Student: The target is a bacterial YgjP-like metallopeptidase domain-containing protein.

Target sequence: MDEIQIGNMSIAVTKKNIKNMYIRVLPPDGKVQITVPYSAGDDAIRMFAVSRISWIKKQRANFEAQARQTKRQYVTGETYYVWGRRYRLDVQYSNVRNGVSLTDGRLILQVRPESTTEQRERVLNDWYRNQLKNKLPEVIQKCEQVVGVHASEWKVKNMRTKWGTCNIDQKRIWINLQLAKKTPECLVYVVTHELVHLLERNHNEQFQKYMDIFLPEWRIVKEKLNQQMLDYMSE

Starting binder: EEAARAEYRRIRARYGDPDAVAYLYYQAVVAIARERSGLSTAEILDQMEELALASDDDNVLFYADDDGNIRLFSADDE

Co-folded model of the target and the binder:
């Protein structure tokens, strides 16, 4: 079996030398892939896919929201968000240094005239990373006080499919640089969510009880994030 | 429904990976439904697929009733 049909969805099946089945919904179009052990029978593969239909539908809806966003060309007039506020990109040319700054409704991107789309993307993403790094120490400290835990390390990463992750053994959290585009409440939610993993590894009933205590509005913010676009990321 | 919630919680407590939890739980549901209804695995999966596709709730679980018919309940329902 190399493909399975669920309703109107066609799901690619790949067999590998692994112990557990897993499923991915890939950007940008929401393509669905299942990876299974070589020993998996067709019935088991279908049962796994069927068990995950609700999750698949949710992930695809998220990518449909992303698909409405036009591809970024990094030219004057494009709209960008910083901490939930809207700015117009203003590309200015310089042969001396690259830079990004904010002024009255404009996001000024200073780059070389011959710069490529990829080079402009790197300049802007480095700036977003620094915006997040400037805010994170205070946000993390406050969230740590509320939850009653301490993360040994945090880093900012440009992640394709996740707003954040927690490595529980290392007590390390990663925060997606795309959060610098969202309101500060979204950042608080993601940091809290990842810190709670230091108390409860799994997204179970106990995890939800912790979230209810530490951030009572968390379901509203989670829904807001799940419906918002992630910028398309190239590998 | 009560027994299904208890079994789901037991599996969740023992295993951390949501994909593994979903697979193990639904493997048990299908086995019970086959025993009680006499239907094939394919027929039971057809029922589950139809119900899941029709549902707008993104956090539902299946269980087999006493006759082996597939039913839904909300996992978030405390």
């Amino acid at each position: 079996m190399d493909e399975i049909q669920i309703g109107n969805m066609s799901i690619a099946v790949t067999k590998k030398n692994i112990k557990n089945m897993y499923i991915r919904v890939l950007p940008p179009d929401g393509k669905v892939q299942i990876t299974v052990p070589y020993s998996a029978g067709d019935d088991a593969i279908r049962m796994f896919a069927v068990s995950r239909i609700s999750w698949i539908k949710k992930q695809r809806a998220n990518f449909e929201a992303q698909a409405r966003q036009t591809k970024r060309q990094y030219v004057t007039g494009e709209t960008y968000y910083v901490w939930g506020r809207r700015y117009r990109l203003d590309v200015q040319y310089s042969n001396v240094r690259n830079g990004v700054s904010l002024t009255d409704g404009r996001l000024i991107l200073q780059v070389r005239p011959e710069s490529t789309t990829e080079q402009r993307e790197r300049v802007l993403n480095d700036w977003y990373r620094n915006q997040l790094k400037n805010k994170l120490p205070e946000v993390i400290q406050k969230c740590e006080q509320v939850v009653g835990v301490h993360a040994s390390e945090w880093k900012v990463k440009n992640m394709r499919t996740k707003w954040g992750t927690c490595n529980i053994d290392q007590k390390r959290i990663w925060i997606n640089l795309q959060l610098a585009k969202k309101t500060p409440e979204c950042l608080v939610y993601v940091v809290t969510h990842e810190l709670v993993h230091l108390l409860e590894r799994n997204h179970n009933e106990q995890f939800q009880k912790y979230m209810d205590i530490f951030l009572p509005e968390w379901r509203i913010v989670k829904e807001k994030l799940n419906q918002q676009m992630l910028d398309y990321m190239s590998e | 429904e009560e027994a299904a919630r208890a079994e789901y919680r037991r599996i969740r407590a023992r295993y951390g990976d949501p994909d593994a939890v979903a697979y193990l739980y639904y493997q048990a549901v299908v086995a019970i439904a086959r025993e009680r209804s006499g239907l094939s695995t394919a027929e039971i999966l057809d029922q589950m697929e139809e119900l899941a596709l029709a549902s707008d709730d993104d956090n539902v679980l299946f269980y087999a009733d006493d006759d082996g018919n597939i039913r839904l309940f909300s996992a978030d329902d405390e």

Every structure and outcome here reflects a model's prediction rather than a laboratory measurement.

What does the binder swap E78L do?

Tutor: Glu78 sits in a loop, with no lasting target contact. Predicted affinity is about unchanged, so the start remains the running best. Leucine finds no partner either, though the pose shifts, separating binder Tyr23 from target Met21 and binder Leu53 from target Ile53.

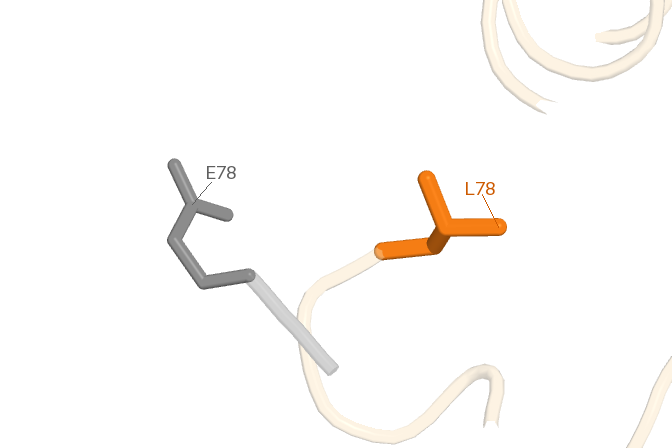
E78L, with the old side chain gray and the new orange; target residues, blue in close-ups, are too distant to appear. In every panel, a dashed line is a polar contact in that particular model; the discussion ignores those that don't recur across predictions.

Student: What about E49L/S55L?

Tutor: Binder Glu49, in helix 3, rests against target Ile6 and Ile53, hydrogen-bonds to Gly7's backbone and forms a salt bridge with Arg46. The binder's loop backbone at Ser55 hydrogen-bonds to target Lys57. The calculation disfavors this mutant and cannot place it reliably. Losing glutamate's polar bonds is a plausible cause, but either swap could contribute.

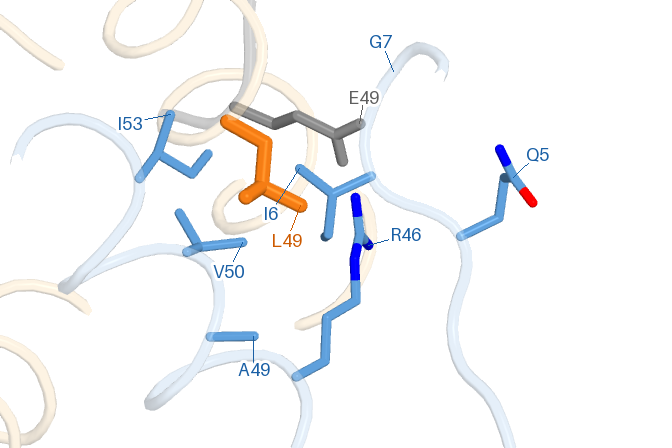
E49L beside target Ile6, Gly7, Arg46 and Ile53.

Student: And I44V/E50A/L51A/D58H?

Tutor: Binder Ile44, Glu50 and Leu51, in helix 3, lack stable target contacts, while loop residue Asp58 forms a salt bridge with target Lys58. Predicted affinity increases, making this the running best. His58 lies against target Lys57 and Lys58, while binder Met48 and Leu53 lose their packing with target Val50 and Ile53, respectively. The alanines may stabilize the helix, but no swap can be credited alone.

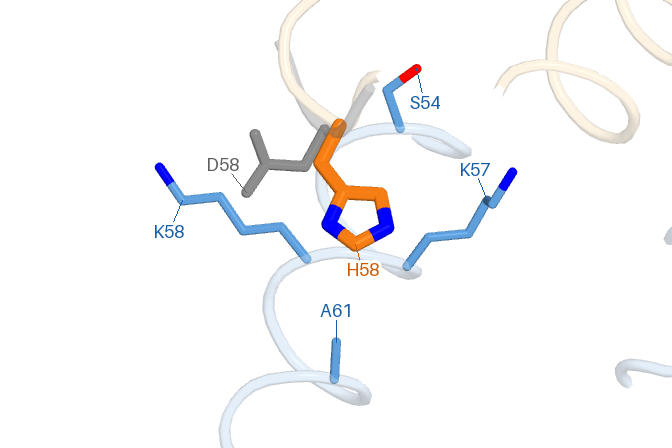
D58H beside target Ser54, Lys57, Lys58 and Ala61.

Student: How does A13L/E49D fare?

Tutor: Binder Ala13, in helix 1, grazes target Glu205, and binder Glu49 links target Gly7 and Arg46. Predicted affinity decreases sharply, and no dependable pose emerges. Aspartate keeps the charge but may be too short to reach both partners, though A13L clouds that reading.

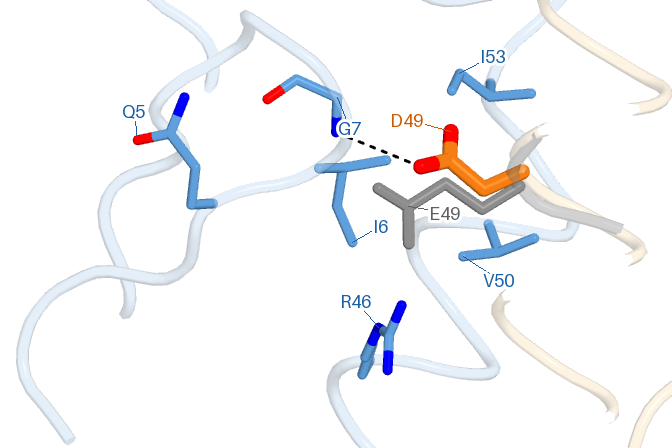
E49D near target Ile6, Gly7 and Arg46.

Student: What happens with A28E?

Tutor: Binder Ala28, in helix 2, has no regular target partner. The calculation shows no clear preference, and the swap is dropped. Glutamate also stays unengaged, which probably explains the indifference.

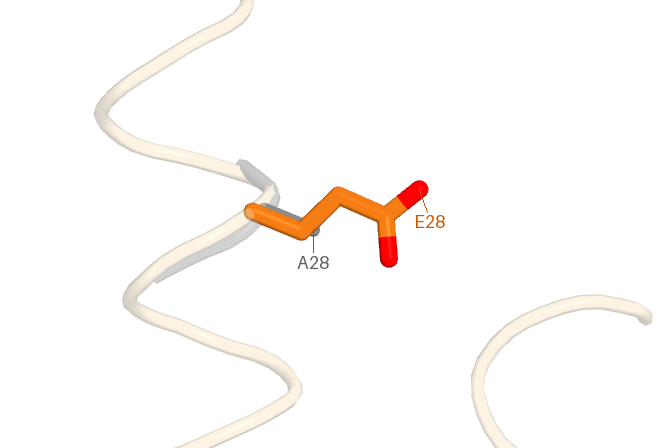
A28E, with no target residue near enough to draw.

Student: And A22Y/L45G?

Tutor: Binder Ala22, in helix 2, touches target Arg52, while binder Leu45, in helix 3, nestles against target Arg46, Met47 and Val50. By the model, this mutant is far less likely to bind. Its placement is uncertain. Glycine removes a hydrophobic side chain and tends to loosen helices, while tyrosine may crowd the target; either could be responsible.

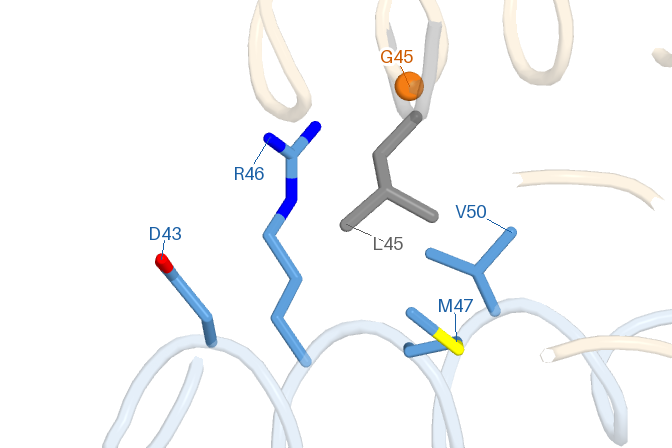
L45G beside target Asp43, Arg46, Met47 and Val50.

Student: Does R14E change anything?

Tutor: Binder Arg14, in helix 1, makes no persistent target contact. Predicted affinity stays about level, so the running best stands. Glutamate makes none either, suggesting that charge matters little here.

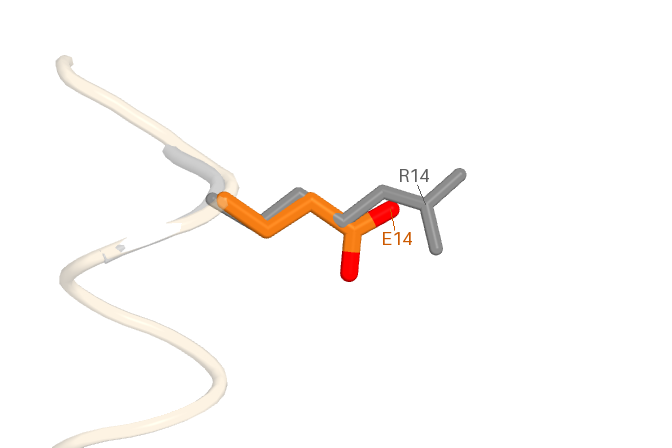
R14E, with no target residue in range.

Student: What about E49K?

Tutor: This replaces the binder glutamate paired with target Arg46 and Gly7. It is strongly disfavored by the calculation, leaving no trustworthy pose. Here the effect belongs to position 49 alone. Lysine probably repels the arginine, and it cannot accept a hydrogen bond from the backbone.

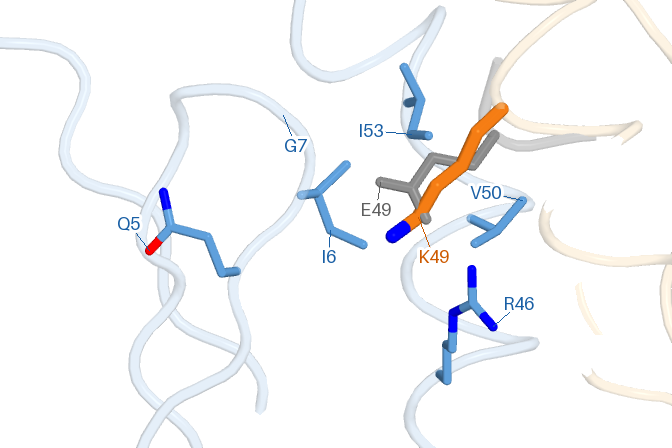
E49K near target Gly7, Arg46 and Ile53.

Student: And A42Y?

Tutor: Binder Ala42, in helix 3, hydrogen-bonds through its backbone to target Arg46. Predicted affinity decreases. With no reliable pose, the cause is unclear, but a bulky ring may not fit so near the arginine.

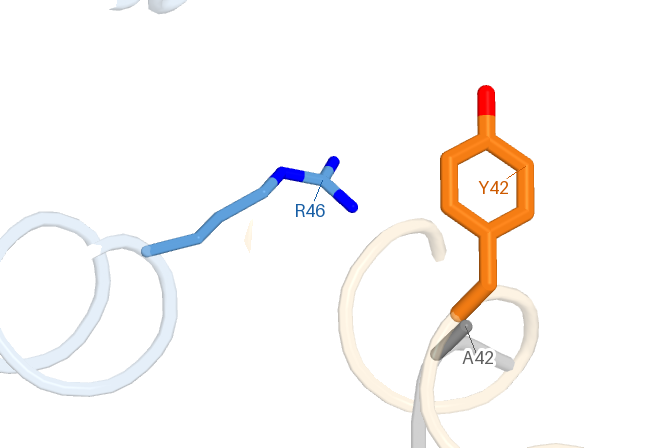
A42Y beside target Arg46.

Student: How about D19N/F62L?

Tutor: Binder Asp19, in helix 2, touches target Tyr22 and Phe48, hydrogen-bonds to Ile23's backbone and forms a salt bridge with Arg52. Binder Phe62, in strand 1, has no lasting contact. The calculation favors this mutant, which becomes the running best. Asn19 retains target Phe48 and hydrogen-bonds to Arg52, so a neutral amide appears sufficient. Binder Leu62 stays unengaged, while Leu53 gains packing against target Ile6 and Ile53. That hydrophobic contact may help, but the swaps' effects cannot be separated.

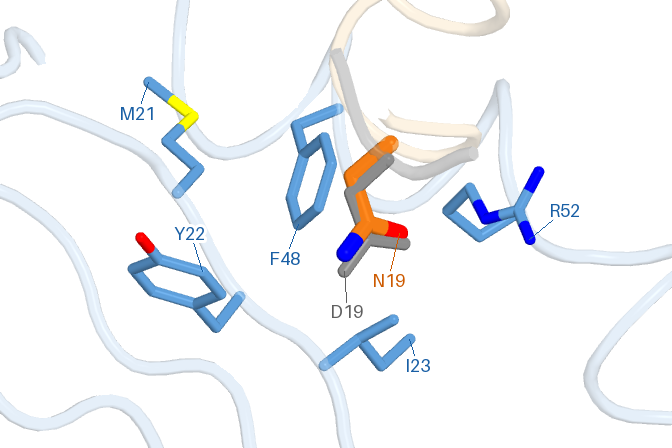
D19N among target Tyr22, Ile23, Phe48 and Arg52.

Student: What does A42V/E49D do?

Tutor: Binder Ala42 now only brushes target Arg46, while binder Glu49 keeps its salt bridge there. Predicted affinity decreases steeply, with no convincing pose. Both aspartate mutants fare alike, hinting that reach matters, though neither isolates that swap.

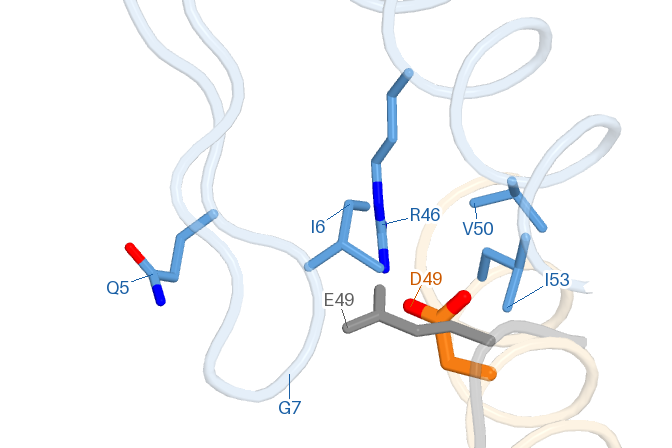
E49D beside target Gly7, Arg46 and Val50.

Student: And A22Q/E49V?

Tutor: Binder Ala22 meets target Arg52, and binder Glu49 spans target Ile6, Gly7, Arg46 and Ile53. The calculation heavily disfavors the pair and leaves its position unresolved. Valine lacks glutamate's polar tip and suits helices poorly, which may explain this, though glutamine could also interfere.

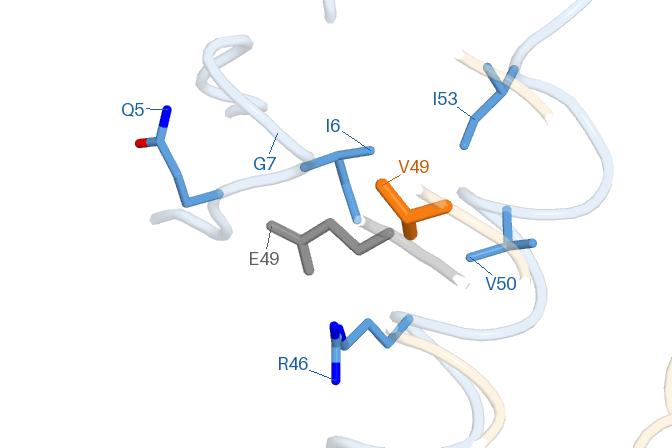
E49V among target Ile6, Gly7, Arg46 and Ile53.

Student: What about A22F/E49Q/L53Q/V60I?

Tutor: Besides Ala22 and Glu49, this changes binder Leu53, which leans from helix 3 onto target Ile6 and Ile53, its backbone bonding to Lys57. Binder Val60, in strand 1, skims target Ser54. Binding is much less likely, by the model, and the pose is uncertain. The glutamines remove a charge and a hydrophobic side chain, both plausibly costly, but no swap can be singled out.

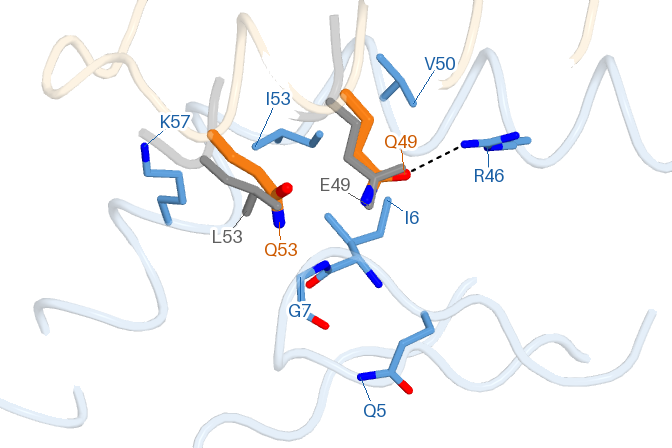
E49Q/L53Q near target Ile6, Arg46, Ile53 and Lys57.

Student: How does Y23N/Y26K fare?

Tutor: In binder helix 2, Tyr23 covers target Ala44, Met47 and Phe48, and binder Tyr26 touches target Ser51. Predicted affinity decreases greatly, with no dependable placement. Asparagine probably covers that hydrophobic patch poorly, and lysine may be unwelcome near target Arg52.

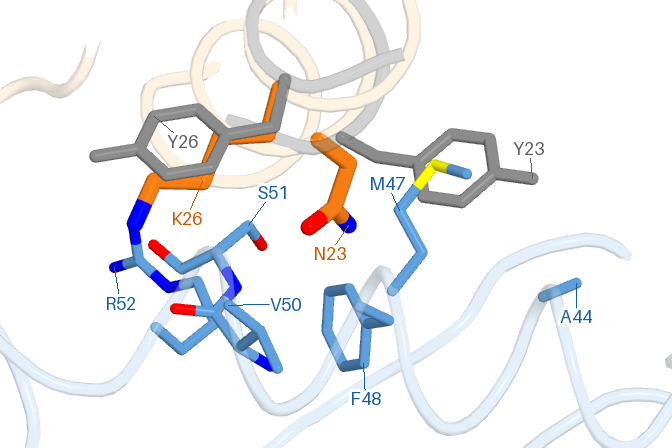
Y23N/Y26K beside target Ala44, Met47, Phe48 and Ser51.

Student: And A42S?

Tutor: Binder Ala42 lightly touches target Arg46. The model finds binding about equally likely, so alanine stays. Serine makes the same faint contact, suggesting there is room for a small side chain.

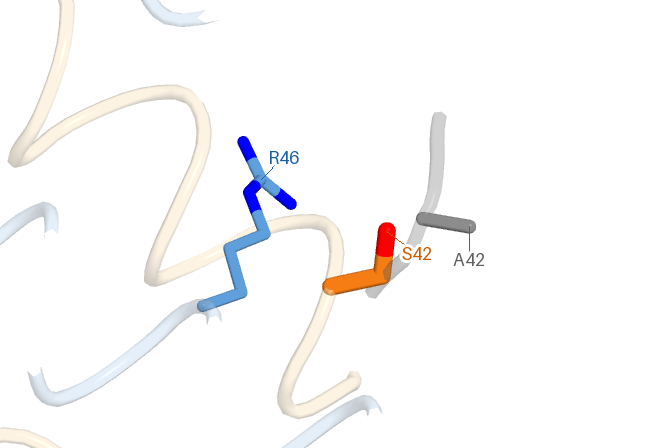
A42S next to target Arg46.

Student: What does E1M do?

Tutor: Glu1, at the binder's N-terminus, has no consistent target contact. Predicted affinity increases, and the swap joins the running best. Methionine has none either, so contacts don't explain the gain.

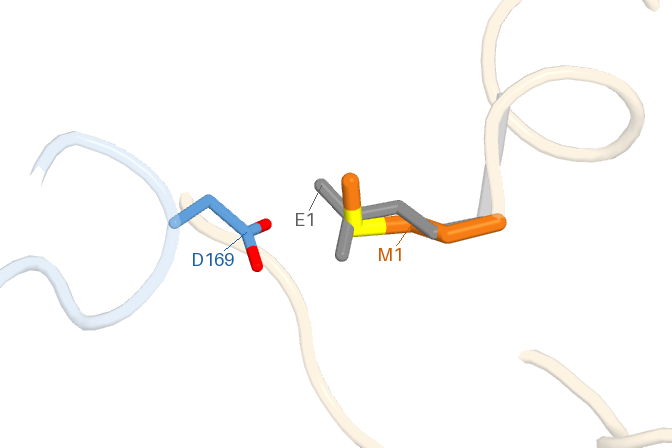
E1M with target Asp169.

Student: And L62S?

Tutor: Binder Leu62, in strand 1, lacks a stable target partner. The mutant is favored by the calculation and becomes the running best. Serine is likewise unengaged, leaving no evident cause at the interface.

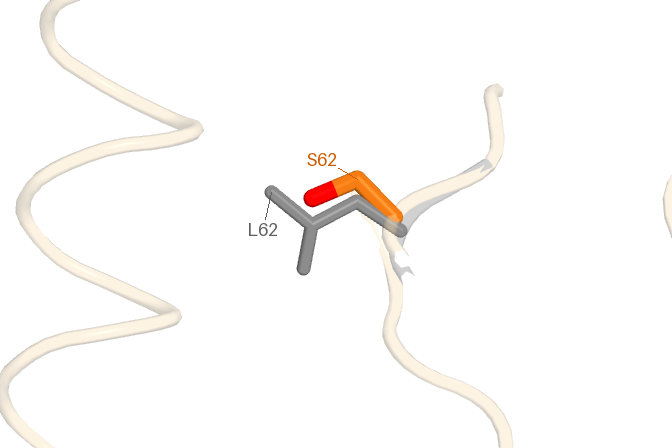
L62S, with no target residue close enough to show.

Student: What about Q27M/E49W?

Tutor: Binder Gln27, in helix 2, touches target Met47, while binder Glu49 still holds target Gly7 and Arg46. The calculation strongly disfavors this mutant. Met27 keeps the Met47 contact, and Trp49 spreads over target Ile6, Met9, Ile11, Ala49, Val50 and Ile53. The pose shifts: binder Thr41, Asp46 and Met48 gain contacts with target Asp43, Gly7 and Val50, respectively, while binder Asn19, Ala22 and Ala42 lose theirs with target Phe48, Arg52 and Arg46. Extra hydrophobic packing apparently cannot replace glutamate's polar bonds, though Q27M may contribute.

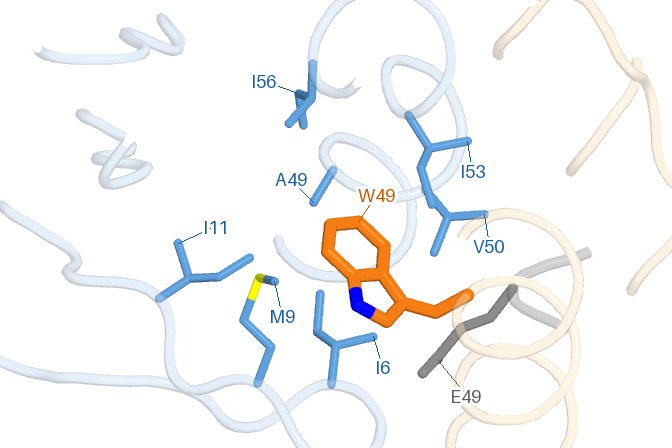
E49W among target Ile6, Met9, Ile11 and Ile53.

Student: Which design is best overall?

Tutor: The one carrying E1M/D19N/I44V/E50A/L51A/D58H/F62S. Its predicted affinity is far above the start's, and its interface is modelled with confidence.

Final binder: MEAARAEYRRIRARYGDPNAVAYLYYQAVVAIARERSGLSTAEVLDQMEAAALASDDHNVLSYADDDGNIRLFSADDE

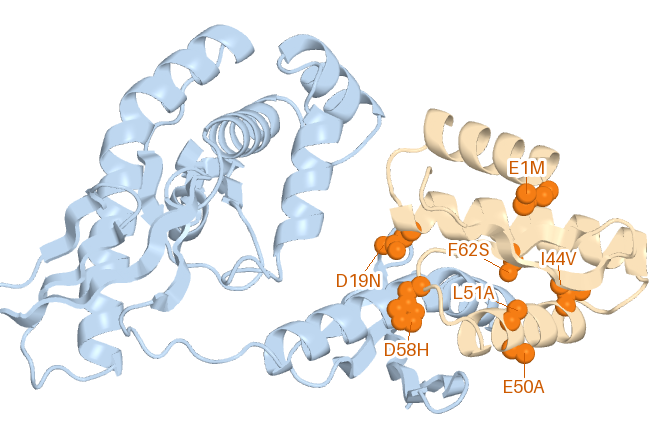
The final complex, target pale blue and binder pale orange, with side chains differing from the start as orange spheres.

Student: What does this target want from a binder?

Tutor: The predictions favor an interface carried by helices 2 and 3, most clearly with glutamate at binder position 49, reaching target Arg46 and Gly7's backbone. Every mutant replacing it is disfavored.

Judging from combined swaps, they also favor hydrophobic binder Leu45 against target Met47 and Val50, binder Leu53 against target Ile6 and Ile53, and aromatic binder Tyr23 and Tyr26 over target Met47, Phe48 and Ser51. Binder Asn19 and His58 fit beside target Phe48 and Lys58, respectively, while the binder's backbone holds target Lys57 and Ser54. Binder Met1 and Ser62 help for reasons the contacts don't reveal.

By the model, it is best to keep binder position 42 small, and perhaps 22, and to avoid stripping the hydrophobic face or changing Glu49's length or charge.